Scientist: Which surface does this 74-residue minibinder cover on its target, an X8 domain-containing protein?

Target: MAKAWICLSFLIFLYLVSERNFINVNAETKTWCVAKPSSDQVALQDNINFACSHVDCRVLLSGCPCYSPSNLINHASIAMNLYYQANGRNYWNCNFKNSGLITITNPSYGNCYYE

Starting binder: QFITKKEYKKILKILKYLIDIDKKNNPDAEYIMQIIEPRDDDGIIHAIIFIEYSDDDGDKIYIFRFKFYDDDDQ

Predicted starting complex, target first:
Amino acid sequence: MAKAWICLSFLIFLYLVSERNFINVNAETKTWCVAKPSSDQVALQDNINFACSHVDCRVLLSGCPCYSPSNLINHASIAMNLYYQANGRNYWNCNFKNSGLITITNPSYGNCYYE
Amino acid sequence: QFITKKEYKKILKILKYLIDIDKKNNPDAEYIMQIIEPRDDDGIIHAIIFIEYSDDDGDKIYIFRFKFYDDDDQ
């Protein structure tokens, strides 16, 4: 009866092994940059200003799918990823003074598709 | 991943419970959860959960995505 967490751990292990095999064959793994939920408002605003001075941020205009939810962290996360993708997905392009984290999980939601 | 609304709510409770357990066993661990639940024109909720984890070794982000109908009946 102690099999529930063991079975889950085993399935997670098989999933990770399978992902490594595909990664080894393809050599390319898509990654995204997202804002840390812990980031303060000034840092998030600075990140938006910096990223959008280098890339096209029109996806964040009111009426566009990525505008909602209309809060600073959501907008900063999308802008930071636009910059990250435009600059070759190098790990230092997601740092944003320690306010960004790289993920291999697609962070798109609803009709908001992250680049 | 498509589930029922009831299953989604149960998963949220399980995630919060697991966080509470880990914080008890690792008092330096910090967790911050951000949830976005937009609804599309077909009545489907496209939930995304961001969990930031921080400890002495650094910061990590975990992302979970679920789809469910906003209606309780599936």

Colleague: Three binder strands lie across a patch made mostly of target loops, around Lys36 to Ser38 and Thr105 to Gly110, with strand residues Val34, Leu101 and Thr103 alongside. Every structure and binding effect here is computed, not measured.

Scientist: The first trial is p.Ile32Glu/p.Ile61Asp. Binder Ile32, on the first strand, touches target Pro37 and Ser38; Ile61, on the third, meets Val34, Pro37 and Leu101. How does binding shift, if at all?

Colleague: Sharply downward in the prediction, with no reliable pose. Burying carboxylates against this largely nonpolar patch is probably costly, though neither replacement is isolated.

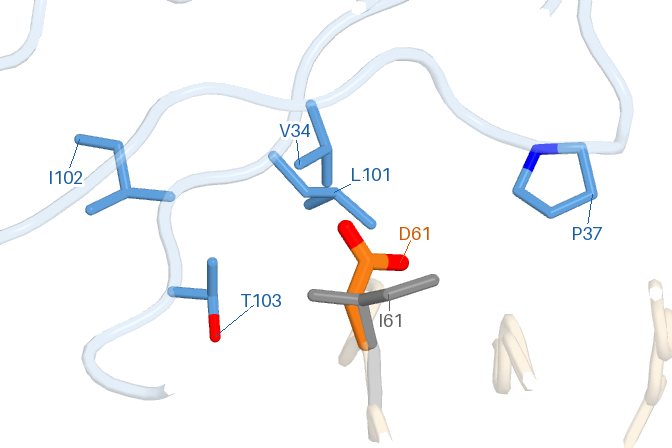
Replacement p.Ile61Asp overlaid on the earlier pose near target Val34, Pro37 and Leu101, with the old side chain gray, the new orange and target residues blue. The close-ups each come from a single predicted structure, whose polar contacts are dashed; the description keeps to bonds found in a majority of the models.

Scientist: Third-strand Arg65 rests against target Asn106 and hydrogen-bonds to its backbone. Is p.Arg65Lys going to bind worse?

Colleague: No, it is predicted to bind better and becomes the current lead. Lysine bonds to the backbones of both Asn106 and Ser108, so its compact charged tip may fit this loop better.

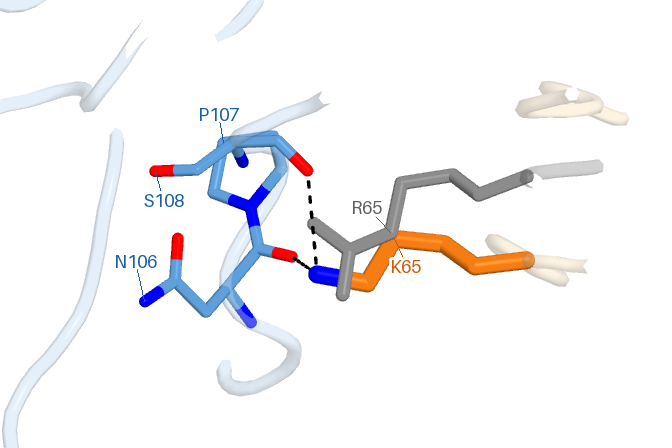
Replacement p.Arg65Lys beside target Asn106, Pro107 and Ser108.

Scientist: p.Ile36Val/p.Lys65Tyr changes that lysine and first-strand Ile36, which touches target Pro69 and Asn74. Is it an improvement?

Colleague: No, a large predicted step backward, without a trustworthy pose. Tyrosine may not reproduce lysine's backbone bonds, and valine has less reach than isoleucine.

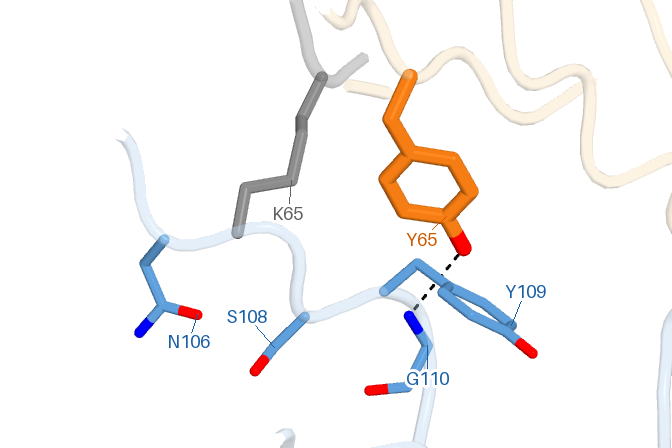
Replacement p.Lys65Tyr near target Asn106, Ser108 and Tyr109.

Scientist: Ile48, on the second strand, lies against target Pro107 and Tyr109. What is the net effect of p.Ile48Thr?

Colleague: Essentially none is predicted, so the current lead stays. Threonine only grazes Tyr109, but binder Pro38 gains contact with target Pro69, perhaps compensating.

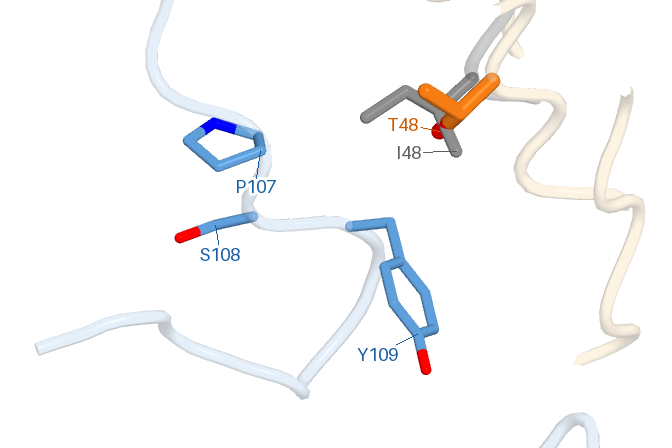
Replacement p.Ile48Thr with target Pro107, Ser108 and Tyr109.

Scientist: Second-strand Glu52 touches target Lys36 and Pro37 and hydrogen-bonds to Ser38's backbone and side chain. Third-strand Tyr62 touches target Leu16 and Glu19 and bonds to the Leu16 and Arg20 backbones. Should p.Glu52Leu/p.Tyr62Phe keep, gain or lose binding?

Colleague: It is expected to lose a great deal, and its placement is uncertain. Both replacements remove hydrogen-bonding groups, so either could be responsible.

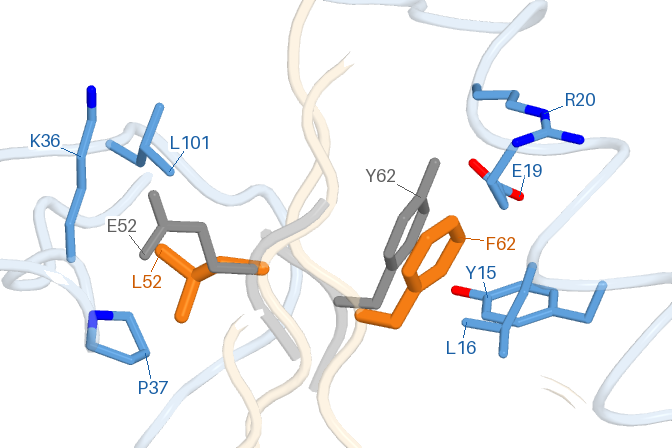
Replacements p.Glu52Leu/p.Tyr62Phe overlaid on the earlier pose near target Leu16, Arg20, Lys36 and Pro37.

Scientist: p.Pro38Tyr/p.Glu52Asn changes the same glutamate and binder Pro38, a loop residue against target Tyr109. Which way does binding move, if at all?

Colleague: Far downward in the prediction, with no dependable pose. Asparagine may be too short to reach Ser38, while losing proline could loosen the binder's loop.

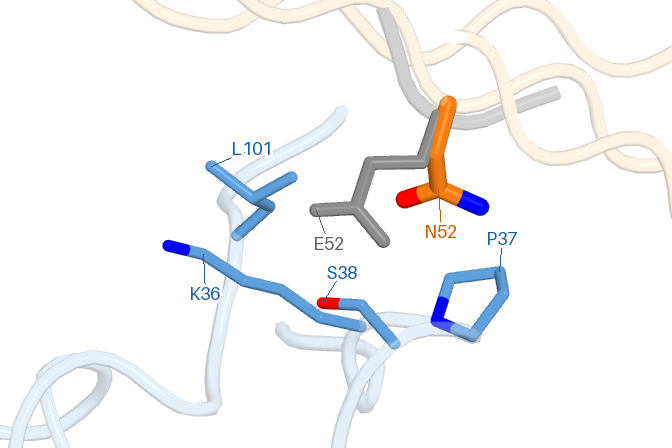
Replacement p.Glu52Asn overlaid on the earlier pose near target Lys36, Pro37 and Ser38.

Scientist: Third-strand Lys60 touches target Arg20 and Ile23, bonding to Arg20's backbone. Will p.Lys60Asp bind worse?

Colleague: No, about equally in the prediction, and it isn't kept. The pose shifts, aspartate forms a salt bridge with target Lys3, and the binder's helix meets target Phe10 and Phe13. These contacts near the target's N-terminus seem interchangeable.

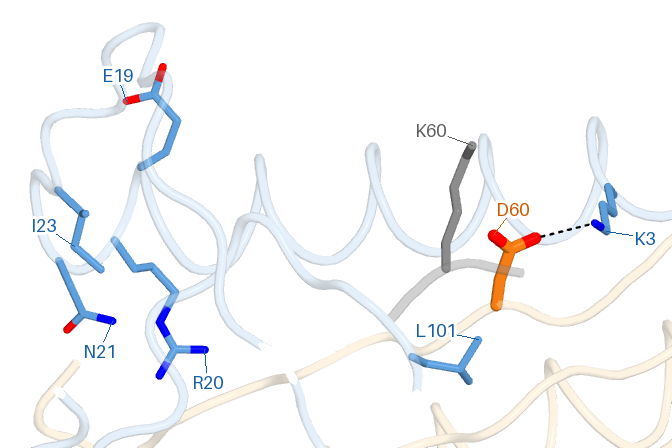
Replacement p.Lys60Asp with target Lys3, Arg20 and Ile23.

Scientist: Leu18, in the binder's helix, touches target Ser9 and Phe13. Does p.Leu18Val improve on the current lead?

Colleague: No, predicted binding is on par, so leucine stays. Valine keeps both contacts and adds target Ile12, suggesting that extra contact here is worth little.

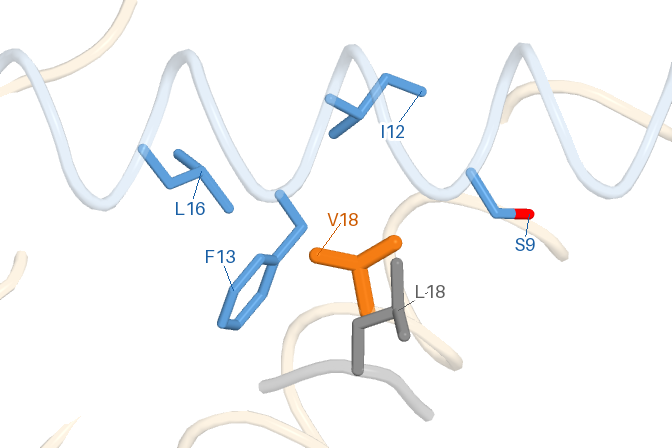
Replacement p.Leu18Val beside target Ser9, Ile12 and Phe13.

Scientist: Binder Lys65 bonds to the target backbone at Asn106 and Ser108. What is the net effect of p.Lys65Gln?

Colleague: A net loss in predicted binding. Glutamine keeps those bonds in a shifted pose, but a neutral amide may attract backbone carbonyls less. Since arginine also trails lysine, shape probably matters alongside charge.

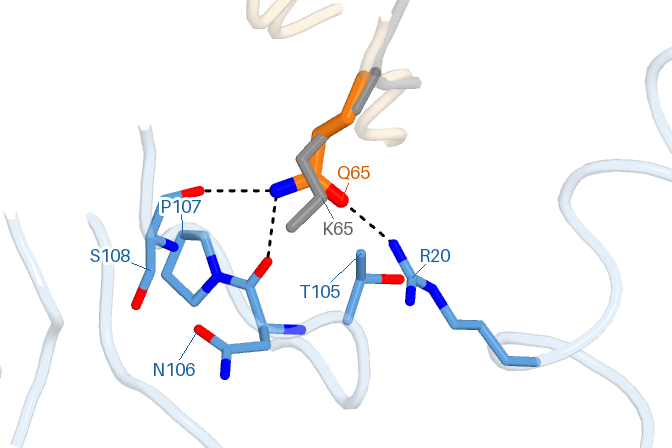
Replacement p.Lys65Gln near target Asn106, Pro107 and Ser108.

Scientist: Second-strand Phe50 sits on target Pro107, and binder Tyr62 contacts target Leu16, Glu19 and Arg20. Is p.Phe50Trp/p.Tyr62Gln likely to keep, gain or lose binding?

Colleague: It is expected to lose heavily. Tryptophan meets target Val34, Pro37, Ile73 and Ser77 instead, and glutamine finds no lasting partner. The binder shifts, its Ile48 leaving target Tyr109 and its Asp59 leaving Leu101. The larger ring may displace the sheet, though this pair cannot establish that.

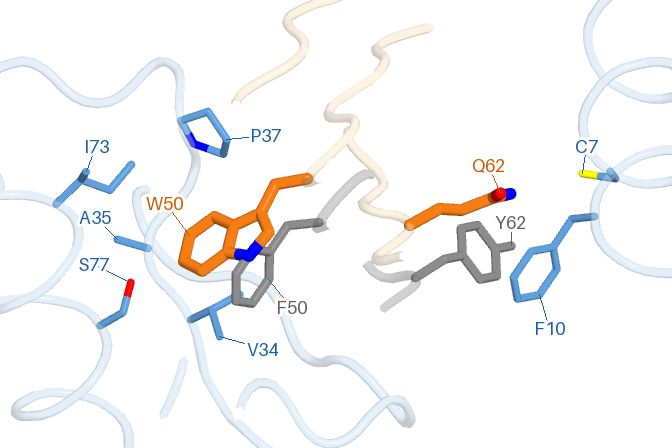
Replacements p.Phe50Trp/p.Tyr62Gln with target Val34, Pro37, Ile73 and Ser77.

Scientist: Binder Ile61 nestles among target Val34, Pro37 and Leu101. Does binding shift with p.Ile61Tyr alone?

Colleague: Steeply downward, the prediction says, and no convincing pose emerges. This nonpolar site probably lacks room for a long ring with a polar tip.

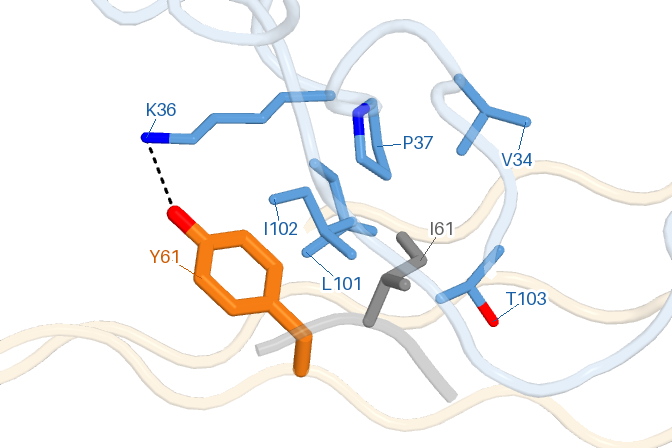
Replacement p.Ile61Tyr near target Val34, Pro37 and Leu101.

Scientist: Binder Phe50 touches target Pro107, as does third-strand Ile63, which also meets Thr103 and Thr105. Is p.Phe50Met/p.Ile63His going to bind worse?

Colleague: Yes, far worse as modelled, with no reliable placement. Flexible methionine might cover the proline poorly, or polar histidine might spoil the neighbouring packing.

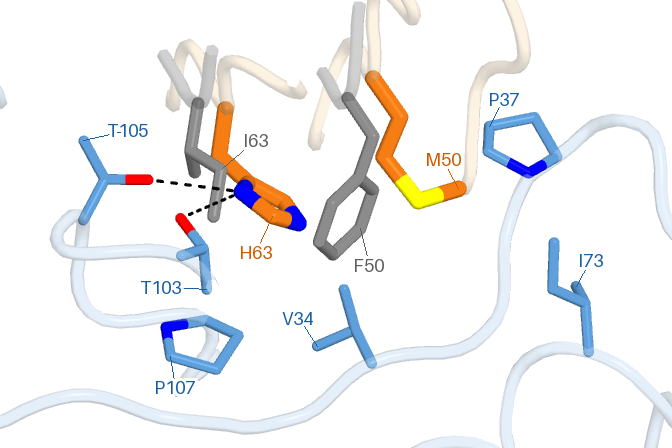
Replacements p.Phe50Met/p.Ile63His near target Thr103, Thr105 and Pro107.

Scientist: Binder Ile32 touches target Pro37 and Ser38, while Tyr62 contacts target Leu16, Glu19 and Arg20. Is p.Ile32Tyr/p.Tyr62Lys an improvement?

Colleague: Yes, a predicted improvement, and both join Lys65 in the current lead. In a shifted pose, Tyr32 covers Pro37 and Ser38, while Lys62 has no consistent target contact. Aromatic rings often stack well on proline, which may help, but neither replacement can take sole credit. Tyr62's contacts appear dispensable.

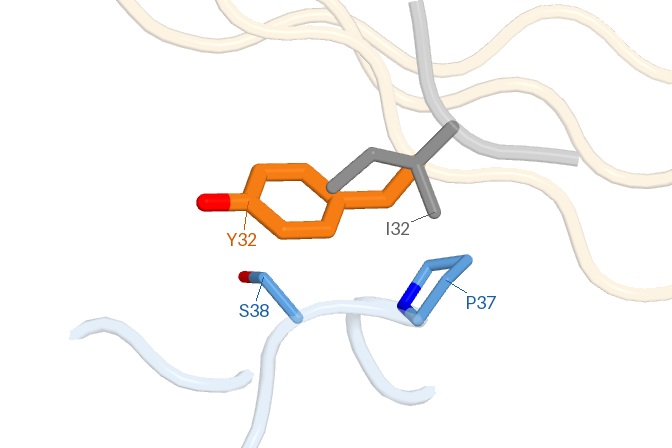
Replacement p.Ile32Tyr beside target Pro37 and Ser38.

Scientist: Ile11, in the binder's helix, has no regular target partner; Ile63 touches target Thr103 and Thr105. What is the net effect of p.Ile11Val/p.Ile63Val?

Colleague: No appreciable effect is predicted, and neither is kept. Val11 stays uninvolved and Val63 retains both threonines. The pose shifts, bringing binder Phe50 to target Val34 and binder Ile61 to Thr103. A smaller branched side chain seems sufficient at 63.

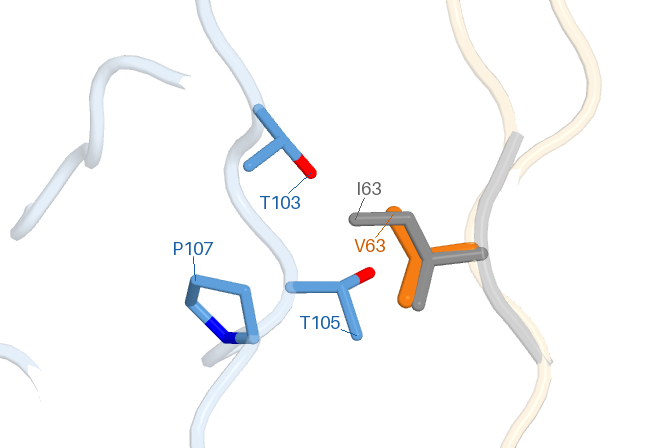
Replacement p.Ile63Val with target Thr103, Thr105 and Pro107.

Scientist: Binder Pro38 touches target Tyr109, and second-strand His46 touches target Gly110. Should p.Pro38Leu/p.His46Gln keep, gain or lose binding?

Colleague: It is expected to keep it, leaving the current lead unchanged. Leucine brushes Gly110, while glutamine meets Tyr109 and bonds to Gly110's backbone. That may offset binder Ile48 losing Tyr109.

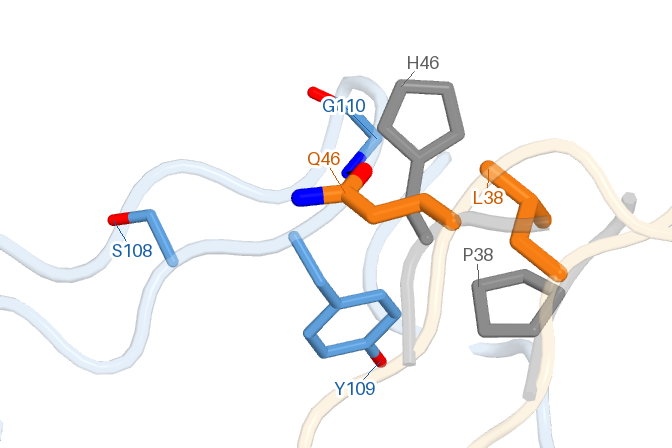
Replacements p.Pro38Leu/p.His46Gln near target Ser108, Tyr109 and Gly110.

Scientist: Neither the binder's terminal Gln1 nor its second-strand Tyr53 consistently touches the target. How does binding shift, if at all, with p.Gln1Leu/p.Tyr53Ile?

Colleague: Predicted binding shifts downward. Leu1 finds no stable partner, Ile53 skims target Leu16, and the repositioned binder's helix meets target Trp5 and Leu8. These contacts don't explain the loss.

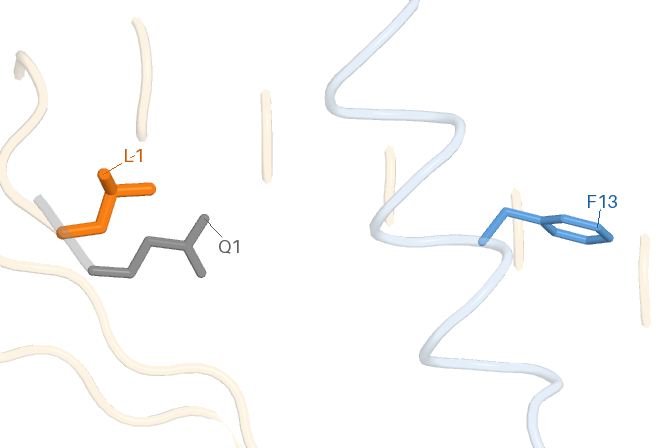
Replacement p.Gln1Leu with target Phe13.

Scientist: Binder Glu52 touches target Lys36 and Pro37 and bonds to Ser38; Lys60 now just grazes target Leu101. Will p.Glu52Thr/p.Lys60Asp bind worse?

Colleague: Yes, much worse in the prediction. Threonine touches Pro37 and Leu101 but loses the Ser38 bonds, and aspartate still only grazes Leu101. The binder shifts, its Gln34 leaving target Pro37 and Ile73 and its His46 leaving Gly110. Because p.Lys60Asp alone makes little difference in an earlier lead, losing Glu52 is the likelier cause.

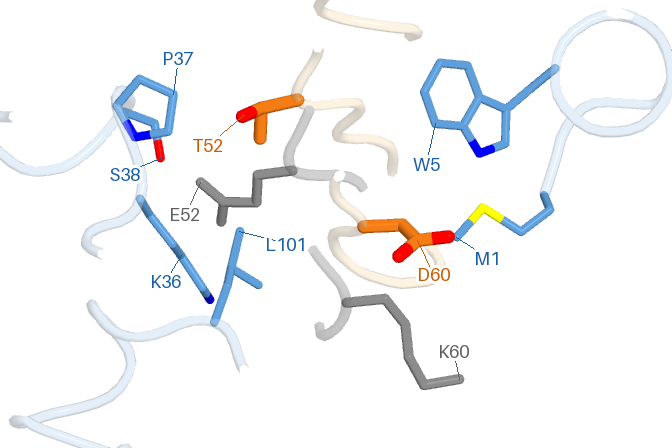
Replacements p.Glu52Thr/p.Lys60Asp near target Lys36, Pro37, Ser38 and Leu101.

Scientist: Which design is best overall?

Colleague: The one carrying p.Ile32Tyr/p.Tyr62Lys/p.Arg65Lys. It is predicted to bind far better than the start, with a confidently modelled interface.

Its sequence: QFITKKEYKKILKILKYLIDIDKKNNPDAEYYMQIIEPRDDDGIIHAIIFIEYSDDDGDKIKIFKFKFYDDDDQ

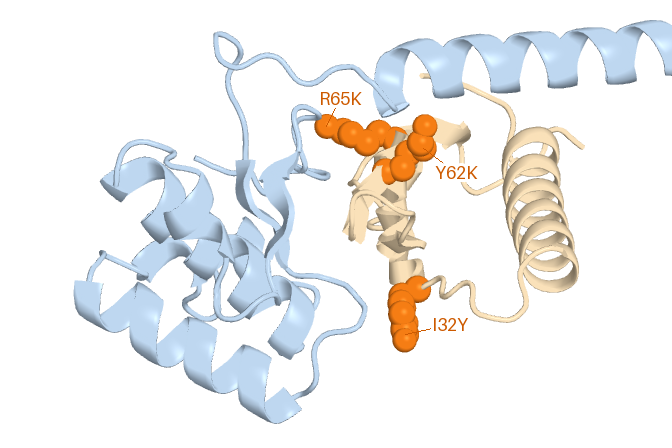
The whole final complex, with the target pale blue, the binder pale orange and side chains that differ from the start as orange spheres.

Scientist: What does this target want from a binder?

Colleague: The predictions favor a closely fitting sheet over target Pro37 and Pro107. On the binder, that means isoleucine at 61, isoleucine or valine at 63, and probably phenylalanine at 50. Tyrosine at 32 is favored together with lysine at 62.

Around that packing, they favor binder Glu52 bonding to target Ser38, and binder Lys65 bonding to the Asn106 and Ser108 backbones. Binder Asp59 forms a salt bridge with target Lys36, though no trial tests it. Binder positions 38, 46 and 48 tolerate some change, and added contacts near the target's N-terminus bring no predicted gain.

The predictions argue against tyrosine at 61 and glutamine at 65. Less directly, from paired replacements, they also argue against acids at 32 and 61, tryptophan at 50, histidine at 63, and giving up glutamate at 52.